Student: The target is a DUF2247 family protein from Listeria.

Target sequence: MFRLLDLVAESGENDLKSYYRWRWVLVNDLLNSIMDKGYVDALLEISEFWLDLKSPVDMPFQFQGVENQLTPQEFYTEEYLSKVVLSHKNWLAAEKERVR

Starting minibinder: MSREEREERIAEVAGGFMDEIDEIYGLSEYPYNATANLIIARVILLPPEEGLARVRRVLYRLFVPPEHPREHRERAAVLIERAVRELDEVLRA

Folding the sequences together gives this model.
Amino acid sequence: MFRLLDLVAESGENDLKSYYRWRWVLVNDLLNSIMDKGYVDALLEISEFWLDLKSPVDMPFQFQGVENQLTPQEFYTEEYLSKVVLSHKNWLAAEKERVR
Amino acid sequence: MSREEREERIAEVAGGFMDEIDEIYGLSEYPYNATANLIIARVILLPPEEGLARVRRVLYRLFVPPEHPREHRERAAVLIERAVRELDEVLRA
Repeated sequence: MFRLLDLVAESGENDLKSYYRWRWVLVNDLLNSIMDKGYVDALLEISEFWLDLKSPVDMPFQFQGVENQLTPQEFYTEEYLSKVVLSHKNWLAAEKERVR
Repeated sequence: MSREEREERIAEVAGGFMDEIDEIYGLSEYPYNATANLIIARVILLPPEEGLARVRRVLYRLFVPPEHPREHRERAAVLIERAVRELDEVLRA
């Protein structure tokens, strides 16, 4: 549970900016933490991250088999990990401008 | 047993677990299918001991966090251990 993010969100408008800034930091840290992992472990960790954050509508991620027809063997690949990492990097760049 | 048959039995265990967890929590807040598919993926894609350990760990984190009511945590833990045992039996079959 991301209790810090929950407490910040409860504090009002200025703390919504703080919430999204902390979310940005957490996603950036996620991408760093997976750099030395195999592609299965990396994609599992990314999946768990977004589940923990309650799968927000603006997340740059689709779960395996949810709103897609990918099997585990099609989703958990080095090629798919590269696409997911690129999507998250693009999301981070855009989100950084939004939460400035 | 064929790979396809094993995967079907794994999915059946994951789905049954999610149905029972839904009775405790009302899963409108958590994607039912996303969690079930993560259980299945860990069991299919990782070595059996590692996969089962990772399934147990993630399910406790999601459904047995300390801020949930004691009654819910105890019920969820029972369901988690049953699911892990059933998955282990499928993998050993």

Tutor: Every structure and binding outcome here is predicted by modeling, not measured.

Student: What happens with binder swaps E7→P in helix 1 and R54→N in helix 3?

Tutor: The predicted effect is neutral, so the parent sequence stays. E7 only grazes target Q73, leaving proline little to lose. N54 gives up a salt bridge to target D41, but binder R57 gains one to target E48, which may compensate.

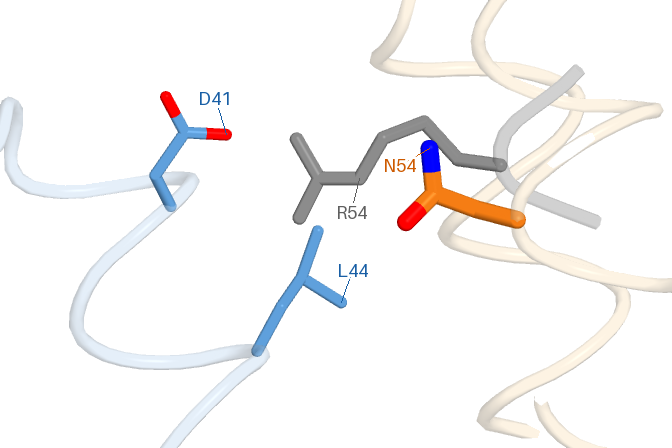
R54→N near target D41 and L44, with old side chains gray, new ones orange and target residues blue. Only one of the repeated predictions is pictured each time, with dashes for its possible hydrogen bonds; only those that persist from model to model count as bonds in the text.

Student: What about R3→K in helix 1 with E50→K in helix 3?

Tutor: The predicted effect is strongly positive, and this becomes the parent sequence. Binder position 3 brushes target Q73 either way. E50 puts a negative charge near target D41, and lysine removes that repulsion without making a steady contact. That relief is the likely cause, though the swaps aren't separated. Binder R54 also gains contacts with target L44 and E48.

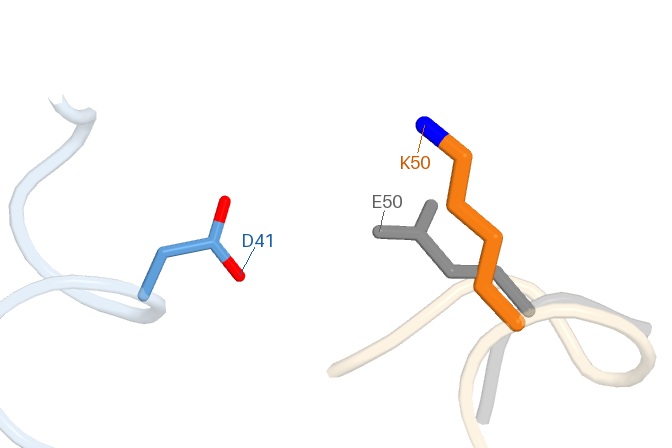
E50→K beside target D41.

Student: And Y30→H, N37→V and A41→V, all in helix 2?

Tutor: Their predicted effect is strongly negative, and no reliable binding arrangement emerges. In the parent sequence, Y30 lies against target S55, M59, F63, V66 and E67, N37 hydrogen-bonds to the backbone of target Q64, and A41 meets target Y76. A smaller ring, a lost hydrogen bond or added bulk could each be responsible.

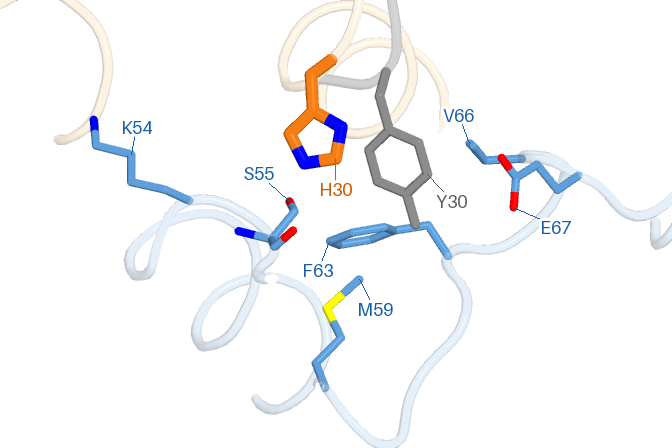
Y30→H laid onto the parent sequence's pose, with target K54, S55, M59, F63, V66 and E67.

Student: How do P31→Y in helix 2 and P65→A in a loop fare?

Tutor: The predicted effect is negligible, and neither is kept. Proline 31 hardly reaches target L51, whereas tyrosine rests on it and hydrogen-bonds to its backbone. Binder L38 loses target F63, possibly offsetting that gain. Position 65 makes no lasting contact either way.

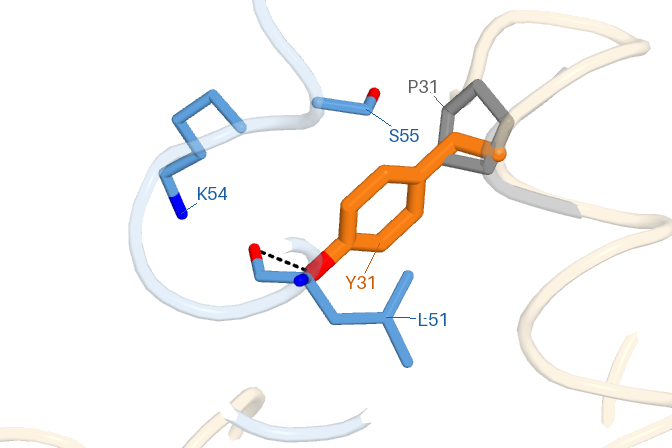
P31→Y with target L51, K54 and S55.

Student: Suppose we make A41→G in helix 2 and L62→V in helix 3.

Tutor: That has a large negative predicted effect. Glycine lacks the methyl that meets target Y76 and can destabilize a helix. Leucine 62 reaches target L51 and D52, but the shorter valine only skims D52. Binder L45 also loses target V40 and P72, so thinner packing probably explains the drop.

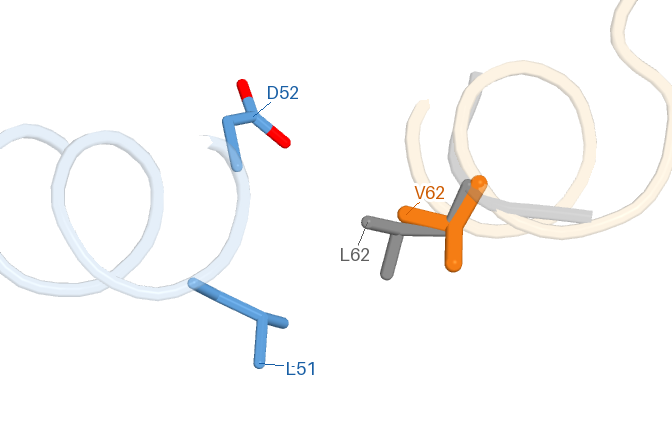
L62→V with target L51 and D52.

Student: What does L38→F do alone, in the middle of helix 2?

Tutor: Its predicted effect is sharply negative, and the binder can no longer be placed with confidence. Leucine sits against target S47 and F63. A rigid ring may not fit there among this parent sequence's other side chains.

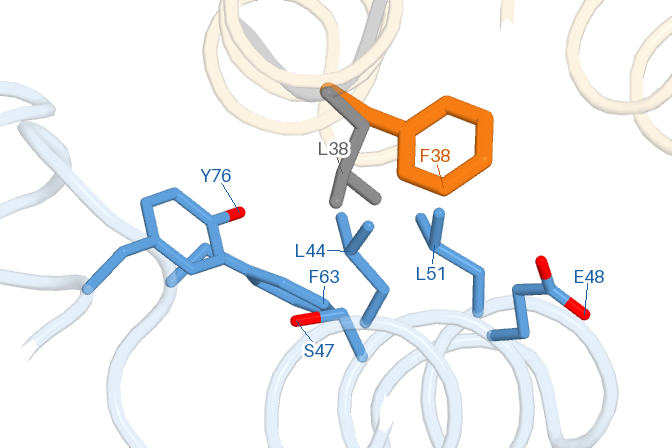
L38→F among target L44, S47, E48, L51, F63 and Y76.

Student: And T35→V, one turn earlier?

Tutor: The predicted effect is strongly negative. Replacing threonine's hydroxyl with a methyl turns a glancing touch on target L51 into hydrophobic packing. Binder L38 gains target L51 and loses target F63. These contacts don't explain so large a drop.

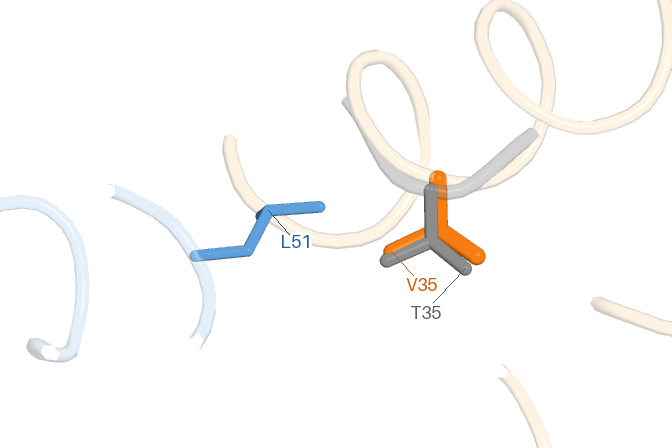
T35→V beside target L51.

Student: How about E7→Y, L45→F and R54→K, one in each of the first three helices?

Tutor: Together they have a large negative predicted effect. Position 7 stays marginal, and F45 meets the same target V40, P72 and Y76 as leucine. R54 bridges target D41 and E48 and lies on target L44, while the shorter lysine just brushes D41. That loss is a suspect, but N54 is tolerated in the starting background, so the added rings may matter too.

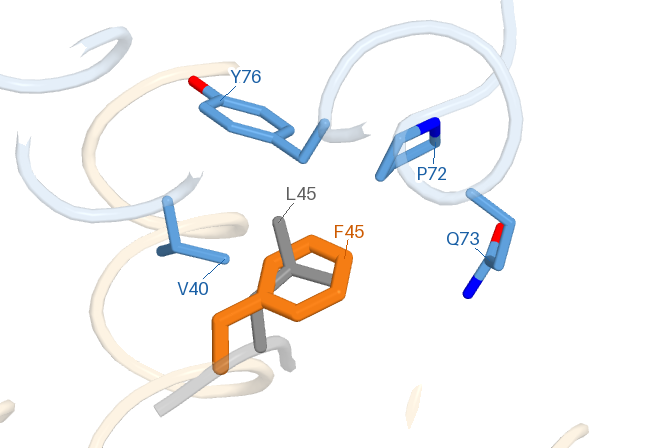
L45→F with target V40, P72, Q73 and Y76.

Student: What if P31→Y, Y32→K and T35→V come together in helix 2?

Tutor: The predicted effect is positive, and all three enter the parent sequence. Y31 and V35 both press on target L51, which their predecessors scarcely reach, and Y31 hydrogen-bonds to its backbone. Position 32 has no steady contact before or after. Binder L38 shifts from target S47 and F63 to L44. Since neither Y31 nor V35 helps in its earlier design, the gain seems to depend on the combination or on K32.

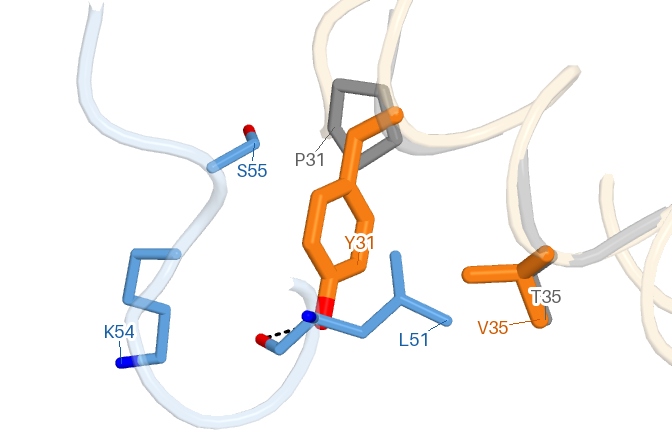
P31→Y and T35→V with target L51, K54 and S55.

Student: What does N37→L do by itself in helix 2?

Tutor: Its predicted effect is negative. Leucine rests on target G65 but cannot replace asparagine's hydrogen bond to the backbone of target Q64, and binder L38 loses target L44. This spot appears to need a polar partner.

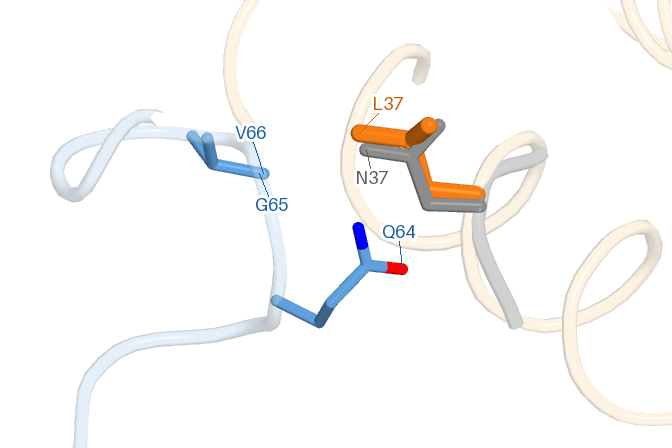
N37→L with target Q64, G65 and V66.

Student: And A34→V in helix 2, with K50→N and R61→Y in helix 3?

Tutor: The predicted effect is about neutral, so none is kept. V34 retains target F63 and adds V66. N50 drops the salt bridge K50 makes to target D41 in this parent sequence. Y61 trades salt bridges with target E48 and D52 for a hydrogen bond to D52. Gains and losses may cancel.

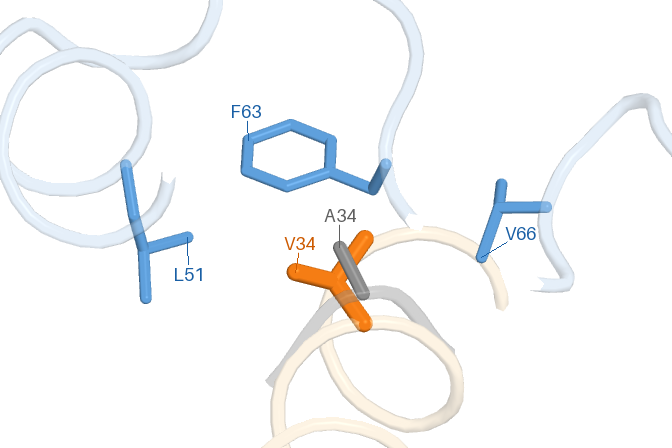
A34→V with target L51, F63 and V66.

Student: What about R42→A in helix 2?

Tutor: The predicted effect is positive, and A42 joins the parent sequence. Arginine lies on target L44 and E48, forming a salt bridge with E48; alanine keeps only L44. However, binder L38 gains target S47, A41 gains target P72, and L46 gains target V40. The small side chain probably lets the helix settle closer, while binder R54 still pairs with target E48.

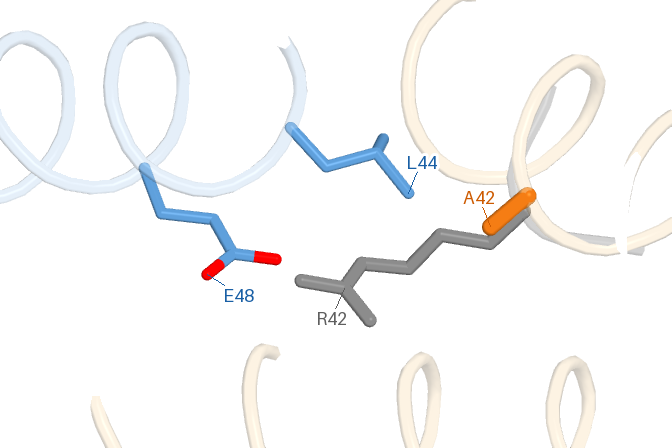
R42→A with target L44 and E48.

Student: How does N33→Q in helix 2 compare?

Tutor: The predicted effect is negligible, and N33 stays. Asparagine only grazes target V66, while the longer glutamine leans on it and hydrogen-bonds to the backbone of target G65. Pinning down a flexible side chain may cost what those contacts earn.

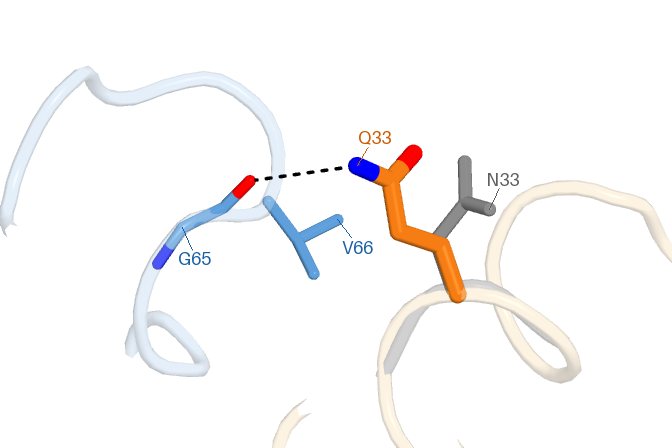
N33→Q with target G65 and V66.

Student: And A34→Y in helix 2 with L62→A in helix 3?

Tutor: Here the predicted effect is negative. Tyrosine extends beyond target F63 to L51, S55 and V66, but binder Y30 loses target M59 and F63, and Y31 loses its hydrogen bond. A62 also gives up target L51 and D52. Either crowding at 34 or the gap at 62 could be the cause.

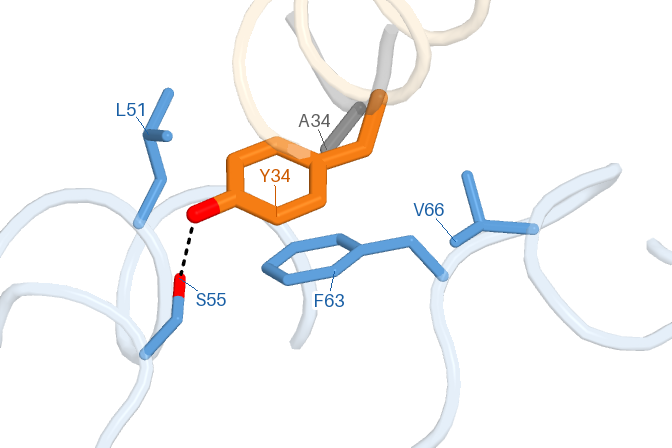
A34→Y with target L51, S55, F63 and V66.

Student: What comes of Y30→Q with L38→F, both in helix 2?

Tutor: The predicted effect is neutral, and neither carries forward. Of tyrosine's target partners M59, F63, V66 and E67, glutamine keeps only V66. F38 meets target L44, E48 and L51, where leucine meets L44 and S47. The ring is tolerated this time, perhaps because A42 leaves room, though other positions differ too.

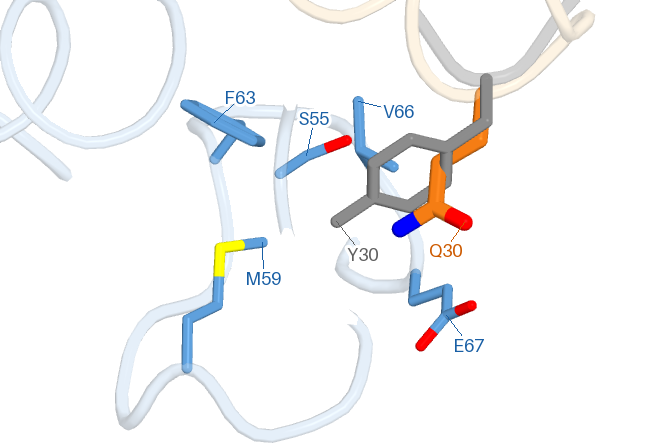
Y30→Q with target S55, M59, F63, V66 and E67.

Student: What about L62→I in helix 3?

Tutor: It has no appreciable predicted effect, so leucine stays. Isoleucine loses target D52 but keeps target L51, suggesting that the hydrophobic contact is the one that counts.

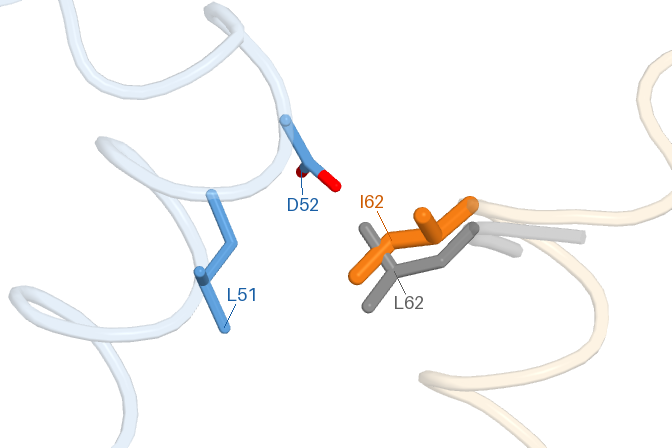
L62→I with target L51 and D52.

Student: And E67→Y, in the loop after helix 3?

Tutor: The predicted effect is again neutral, and the swap isn't kept. Binder E67 sits near the like-charged target D6; tyrosine removes that repulsion and lies against target R3. This loop may be too peripheral to matter.

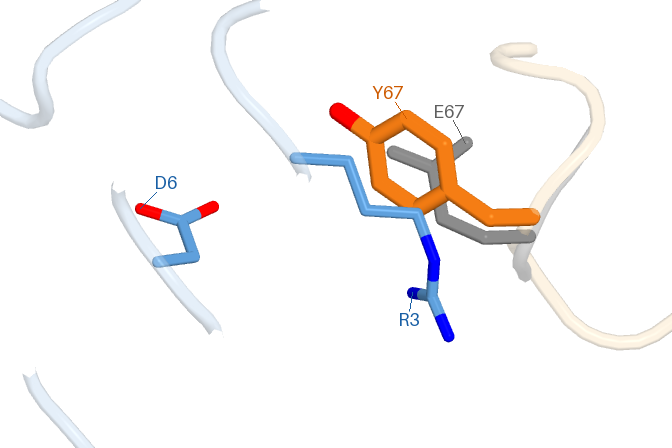
E67→Y with target R3 and D6.

Student: How do A34→M and N37→P in helix 2 fare with L46→F just after it?

Tutor: Their predicted effect is strongly negative. M34 adds target L51 and S55 to F63, but binder Y30 loses target M59, F63 and E67. P37 forfeits the hydrogen bond to target Q64 and may distort the helix. F46 adds target D41 to V40 and L44. Proline and crowding at 34 are both plausible causes.

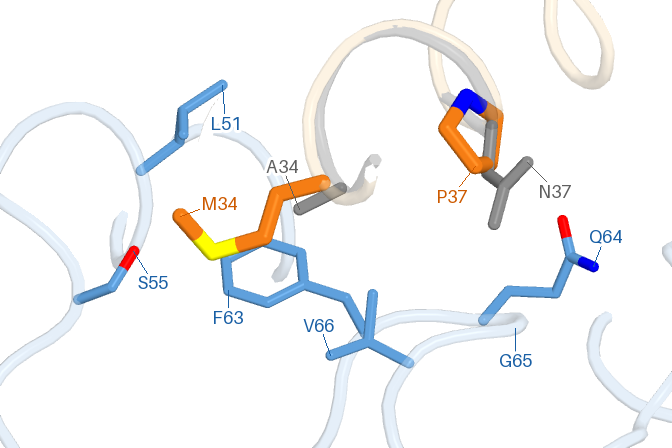
A34→M and N37→P with target L51, S55, F63, Q64, G65 and V66.

Student: Which design is best overall, and what does this target want?

Tutor: The best carries R3→K, P31→Y, Y32→K, T35→V, R42→A and E50→K. It is predicted to bind far better than the start, with a confidently modeled interface.

Final sequence: MSKEEREERIAEVAGGFMDEIDEIYGLSEYYKNAVANLIIAAVILLPPEKGLARVRRVLYRLFVPPEHPREHRERAAVLIERAVRELDEVLRA

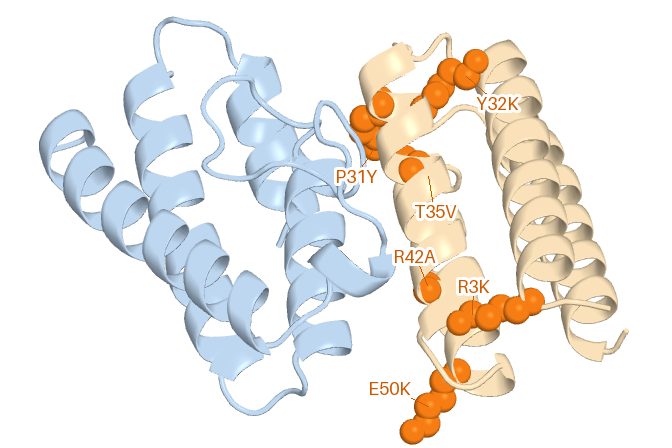
The final complex, with the target pale blue, the binder pale orange and side chains that differ from the start as orange spheres.

Tutor: The predictions favor a closely seated, largely hydrophobic helix 2. Binder Y30 covers target M59, F63 and V66, while L38, L45 and L46 spread across target V40, L44, P72 and Y76. Small residues suit binder positions 34, 41 and 42, and N37 supplies a hydrogen bond to the target backbone. Around target L51, the predictions favor leucine or isoleucine at 62, and Y31 and V35 as a set with K32.

For the acidic target D41, E48 and D52, they favor binder R54 and R61 and no negative charge at 50. They argue against nonpolar residues at 37, V35 alone, and F38 in the earlier background. Bulk at 34, glycine at 41 and short side chains at 62 also look risky, though each appears only alongside other swaps.